Q: The target is DNA-directed RNA polymerase subunit omega, from the PVC group.

Target sequence: MNLNYLNIAEEKIPNIPMLVNLISYRTRQLNAGARPMVKPDHPEQDKHDIVLKEIAEGLLTAEMVFSQEEPEIPGLDFDASILL

Starting binder: PSKQERFDILRRENKIEVKRLAREKGISKALALKELFVEFAGKYDPDYARMIADSLDAAAKYPDEEIVDASIAFLAKFIREKIQ

Predicted complex (target, then binder):
């Protein structure tokens, strides 16, 4: 686990329980085959470090994962809009 | 050794100790890690130790190796930065 990325991630998400939950959740998504939002530093990079890089680059936030409100994303077909 | 190497050593040592303590006491790894956080961080930063302990109590209700693995990294970071 890369200490520099961990330090930057902690600066962005100082609530450590929330940061731990975010790392765990996103690592599981990557293990299940989800596509990284960043280019890995190398082909063999540990998935924890890929997740930390996603957080450090500002591409992954706690709000994206743990928000219960509907996102305001242009062009996104959410289930409610499809059902209309 | 570099900051990264010292962190890696501490993280590995913490993983070993969590497994040993869990086996010795017949408790989950999450609860074993909670005890280590209280032991190592409770004197230096009691609010931090309590925050992490509460998160690990919640994690202990569900087997969650990724929560435990991420939390072990924060214990290693704490030991390196605050105790050593």
């Amino acid at each position: 686990m890369n200490l520099n990325y961990l330090n930057i991630a902690e600066e962005k998400i100082p609530n450590i329980p929330m940061l731990v939950n975010l790392i765990s959740y996103r690592t599981r998504q990557l293990n299940a085959g989800a596509r990284p939002m960043v280019k890995p530093d190398h082909p063999e990079q540990d998935k924890h470090d890929i997740v930390l890089k996603e957080i450090a680059e500002g591409l992954l936030t706690a709000e994206m994962v743990f928000s219960q409100e509907e996102p305001e994303i242009p062009g996104l077909d959410f289930d409610a809009s499809i059902l209309l | 050794p570099s900051k990264q190497e010292r962190f890696d050593i501490l993280r590995r040592e913490n993983k070993i100790e969590v497994k040993r303590l869990a086996r010795e006491k017949g408790i989950s790894k999450a609860l074993a890690l909670k005890e280590l956080f209280v032991e190592f961080a409770g004197k230096y930063d009691p609010d931090y130790a309590r925050m992490i302990a509460d998160s690990l109590d919640a994690a202990a209700k569900y087997p969650d190796e990724e929560i435990v693995d991420a939390s072990i990294a924060f214990l290693a970071k704490f030991i390196r930065e605050k105790i050593q």

A: All structures and binding outcomes here are computed predictions, not measurements.

Q: In the binder's first helix, R11 rests against target M1. Would R11V disrupt binding?

A: Yes, predicted binding is weaker, so the starting design remains the incumbent. Valine makes no lasting target contact, probably because it is too short to reach M1.

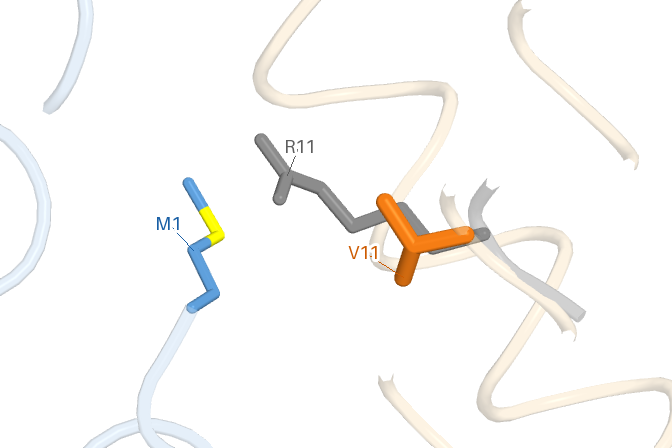
R11V beside target M1, with the old side chain gray, the new one orange and the target residue blue. Each close-up shows one of several predicted models, with close polar atoms joined by dashes; the text counts only contacts that most of the models share.

Q: Binder A70, in helix 4, touches target V20. Where does the A70I mutant stand relative to the incumbent?

A: Ahead in predicted binding, so it takes over. Isoleucine keeps V20 and adds target I23, S24 and H48. It likely fills space that alanine leaves empty, outweighing the loss of binder R11's contact with target M1 and binder D64's hydrogen bond to target S24.

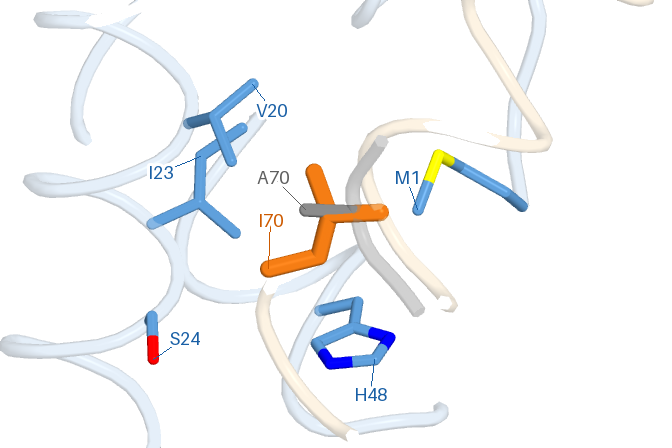
A70I with target M1, V20, I23, S24 and H48.

Q: On the same helix, A73 touches target M1. Would you keep A73M or drop it?

A: Drop it; modelled binding suffers badly. Methionine still touches only M1, while binder R11 regains M1 and binder Q4 stops packing against target L3. Crowding is possible, but the contacts don't explain so large a loss.

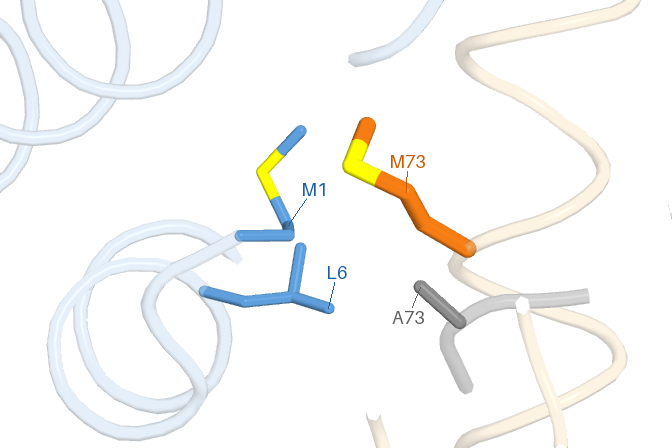
A73M with target M1 and L6.

Q: Binder K77, also in helix 4, lies against target L3, L6 and N7, hydrogen-bonds to N7 and forms a salt bridge with E10. Does K77R bind more tightly than the incumbent?

A: No, binding is predicted to be weaker. Arginine retains L3 and the salt bridge but loses L6 and N7. The charge is the same, so its broader tip may simply fit less well.

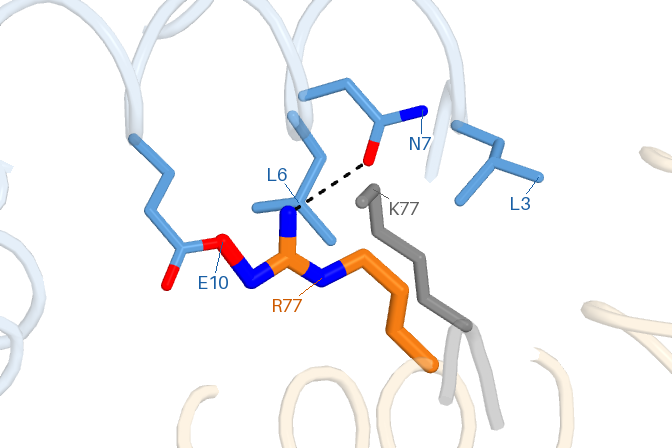
K77R with target L3, L6, N7 and E10.

Q: F74, in binder helix 4, nestles among target L6, I16, L19 and V20. Briefly: F74Y and binding?

A: The change impairs it in the prediction. Tyrosine trades L19 for target E10, and binder K77 stops packing against target N7. A hydroxyl is probably costly to bury among these hydrophobic residues.

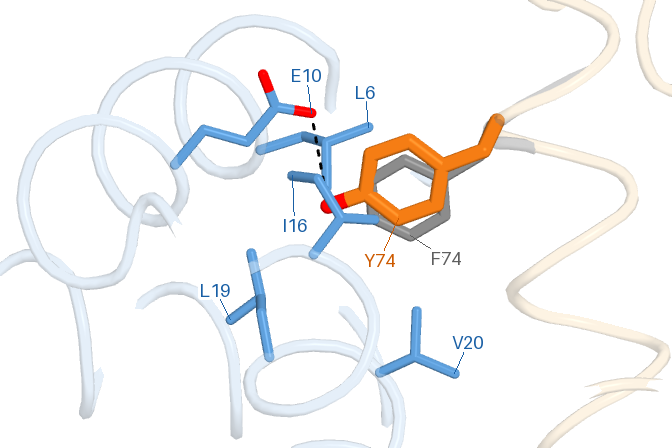
F74Y, with the old binder laid onto the new pose, among target L6, E10, I16, L19 and V20.

Q: In binder helix 3, S55 touches target P17. Would S55Y disrupt binding?

A: No, it enhances predicted binding and joins A70I in the incumbent. Tyrosine spans target P17, V20 and N21 and hydrogen-bonds to N21, while binder R11 recovers target M1. The ring likely covers surface that serine cannot reach.

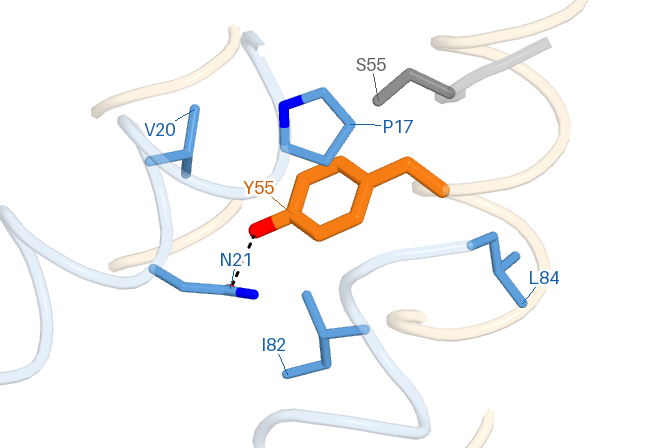
S55Y with target P17, V20, N21, I82 and L84.

Q: Binder I67, early in helix 4, meets target V20. Where does I67F stand?

A: Far behind the incumbent in computed binding. Phenylalanine touches target V20, N21 and S24, but binder Y55 loses both its packing and its hydrogen bond with N21. The rings may compete for space, so touching more of the target need not mean fitting better.

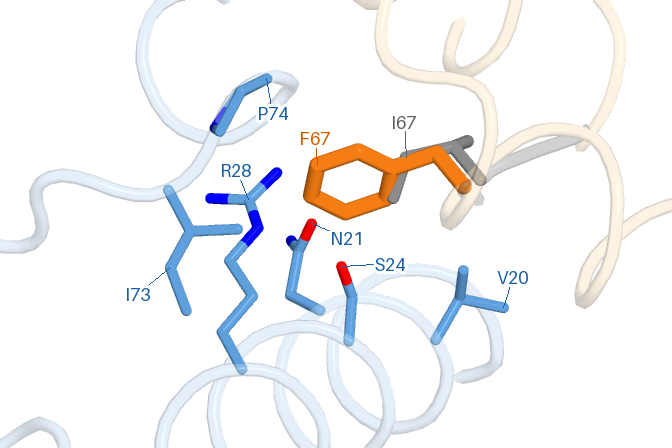
I67F with target V20, N21, S24, R28, I73 and P74.

Q: The binder's own I16, in helix 1, has no stable contact with the target. Keep I16R or drop it?

A: Either way; predicted binding hardly shifts, and the incumbent keeps isoleucine. Arginine doesn't engage the target either, presumably because the position lies outside the interface.

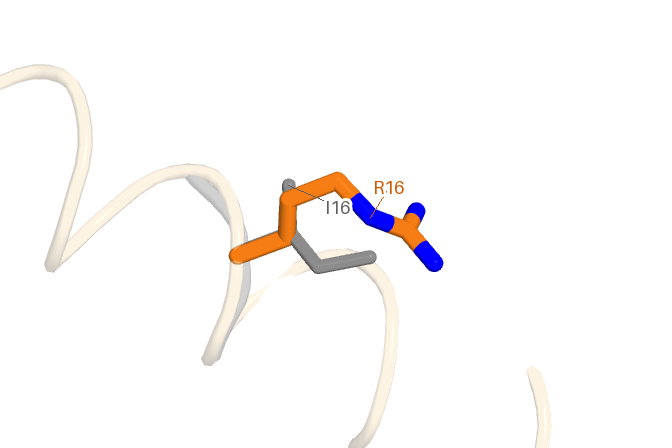
I16R on the binder, with no target residue close enough to draw.

Q: F7, on that same helix, lies against target M1, L3 and L6. Does the F7E mutant bind more tightly?

A: No, it is expected to bind more weakly. Glutamate holds only L3, and binder R11 and K77 lose packing too, although binder I70 picks up target M1. A charged side chain seems a poor substitute for a ring on this greasy patch.

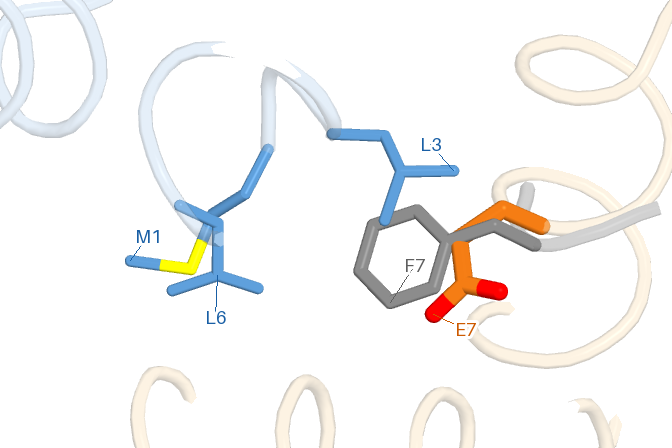
F7E with target M1, L3 and L6.

Q: Back to binder K77, with its packing on target L3, L6 and N7 and its bonds to N7 and E10. What does K77Y do to binding?

A: It impairs modelled binding. Tyrosine touches all those residues and keeps the hydrogen bond to N7, but cannot form the salt bridge. Losing the positive charge beside E10 is the likely cost.

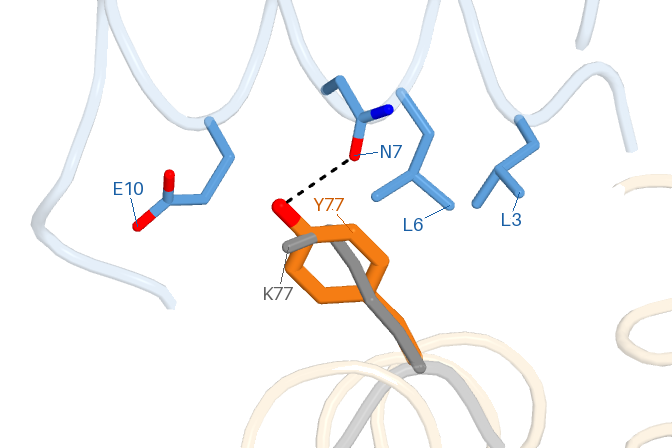
K77Y with target L3, L6, N7 and E10.

Q: Binder Y55 covers target P17, V20 and N21, with a hydrogen bond to N21. Would Y55F disrupt binding?

A: No, predicted binding looks undisturbed, and the incumbent keeps tyrosine. Phenylalanine holds P17 and V20 and exchanges N21 for target G75. This suggests the ring matters more than the hydroxyl, though new contacts from binder E66 to target S24 and binder I67 to target N21 may compensate.

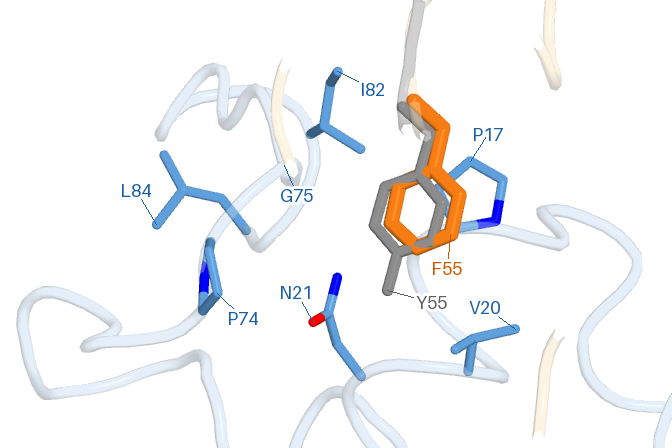
Y55F with target P17, V20, N21, P74, G75, I82 and L84.

Q: Binder E81, late in helix 4, only grazes target N7. How does E81Y compare with the incumbent?

A: About level in computed binding, so it isn't carried forward. Tyrosine finds no steady partner, probably because it sits at the rim of the interface.

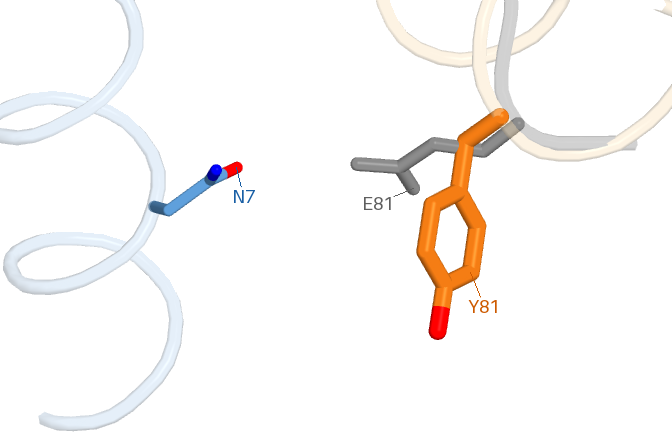
E81Y with target N7.

Q: Binder K77 still contacts target L3, L6, N7 and E10. With Y55 now in place, would you keep K77R or drop it?

A: Drop it; predicted binding suffers again. Arginine holds L3, L6 and the salt bridge this time, but still loses N7, which instead hydrogen-bonds to binder E81. Lysine seems to suit the site because it bonds to N7 and E10 together, as neither arginine nor tyrosine does.

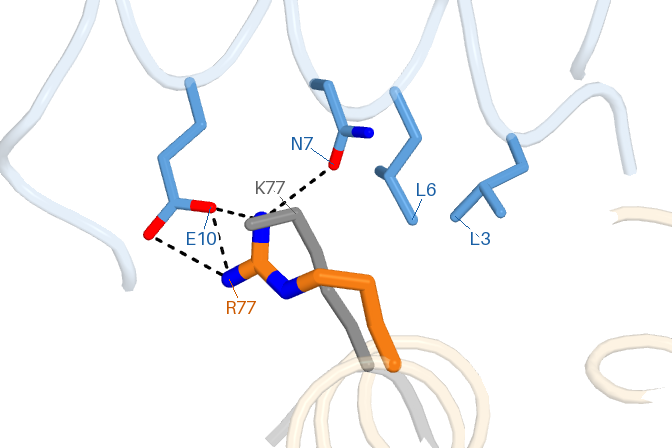
K77R beside target L3, L6, N7 and E10.

Q: D54, in binder helix 3, makes no lasting target contact. Does D54N bind more tightly?

A: No, modelled binding is essentially unchanged, and the incumbent stands. Asparagine forms no steady contact either, so the charge here appears to matter little.

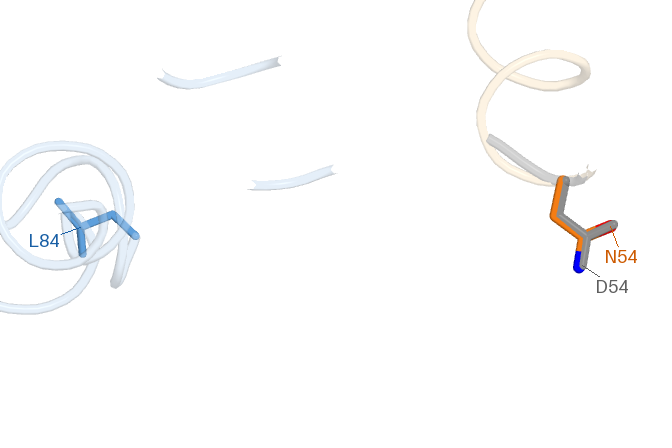
D54N with target L84.

Q: Binder R80, in helix 4, leans on target L3. Briefly: R80I and binding?

A: No appreciable effect is predicted, so arginine stays. Isoleucine lets go of L3 while binder K3 picks it up, which may offset the loss.

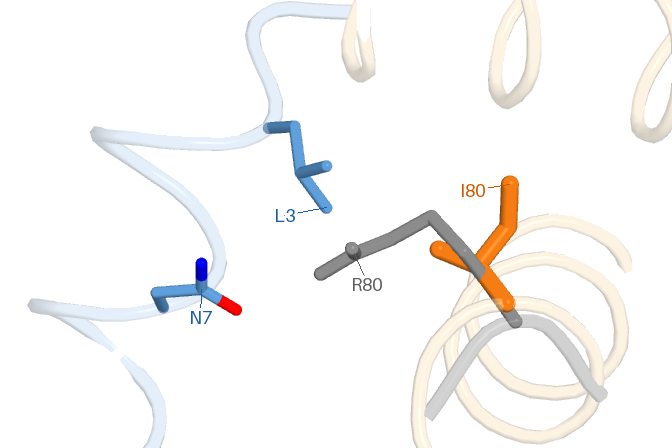
R80I with target L3 and N7.

Q: Binder E66, early in helix 4, touches target S24 and H48 and hydrogen-bonds to H48. Would E66N disrupt binding?

A: No, it enhances predicted binding, and this mutant becomes the incumbent. Asparagine keeps the S24 contact and the H48 hydrogen bond, and binder D64 regains its hydrogen bond to S24. Binder K77 loses target L6, and binder R80 loses target L3. The shorter, neutral side chain may let the neighboring D64 loop settle better.

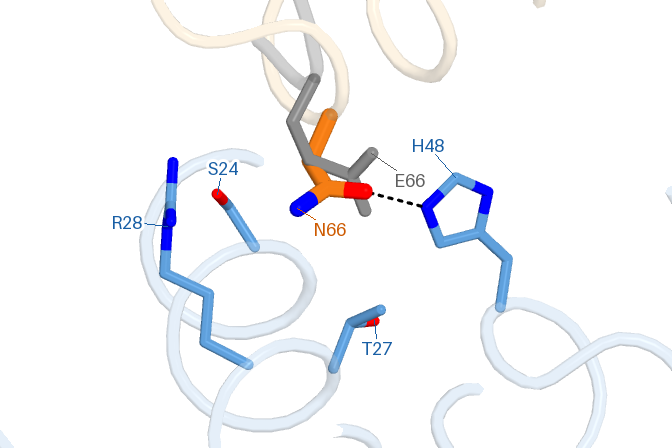
E66N with target S24, T27, R28 and H48.

Q: Which design ranks best overall?

A: The one carrying S55Y, E66N and A70I. Its predicted binding is far better than the starting binder's, and its interface is modelled with confidence.

Final binder: PSKQERFDILRRENKIEVKRLAREKGISKALALKELFVEFAGKYDPDYARMIADYLDAAAKYPDENIVDISIAFLAKFIREKIQ

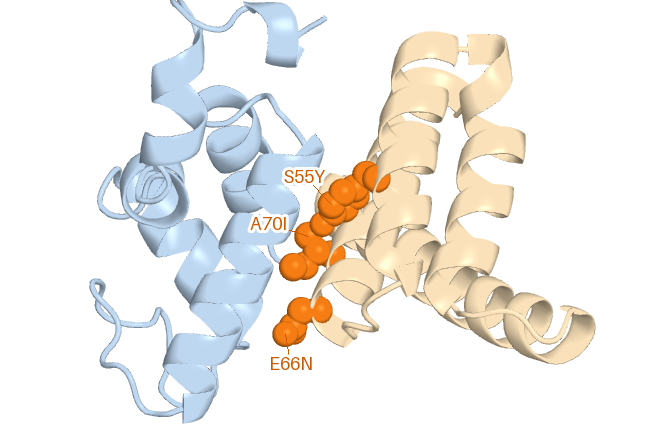
The whole final complex, with the target pale blue, the binder pale orange and the side chains that differ from the start as orange spheres.

Q: What does this target want from a binder?

A: The predictions favor well-fitted hydrophobic cover for the target helix around P17, V20 and I23. On the binder, that means an aromatic ring at 55, isoleucine at 67 and 70, and phenylalanine at 74. Binder F7 covers target M1, L3 and L6, with the long R11 also reaching M1.

Around that core, they favor specific polar partners: lysine at binder position 77 for target N7 and E10, and asparagine at 66 for target H48, alongside binder D64, which bonds to target S24 and R28. The changes tried at binder positions 16, 54, 80 and 81 make little difference.

The predictions weigh most heavily against added bulk in the form of phenylalanine at binder position 67 or methionine at 73. They also disfavor a negative charge at 7, a hydroxyl on the ring at 74, a short valine at 11, and arginine or tyrosine at 77.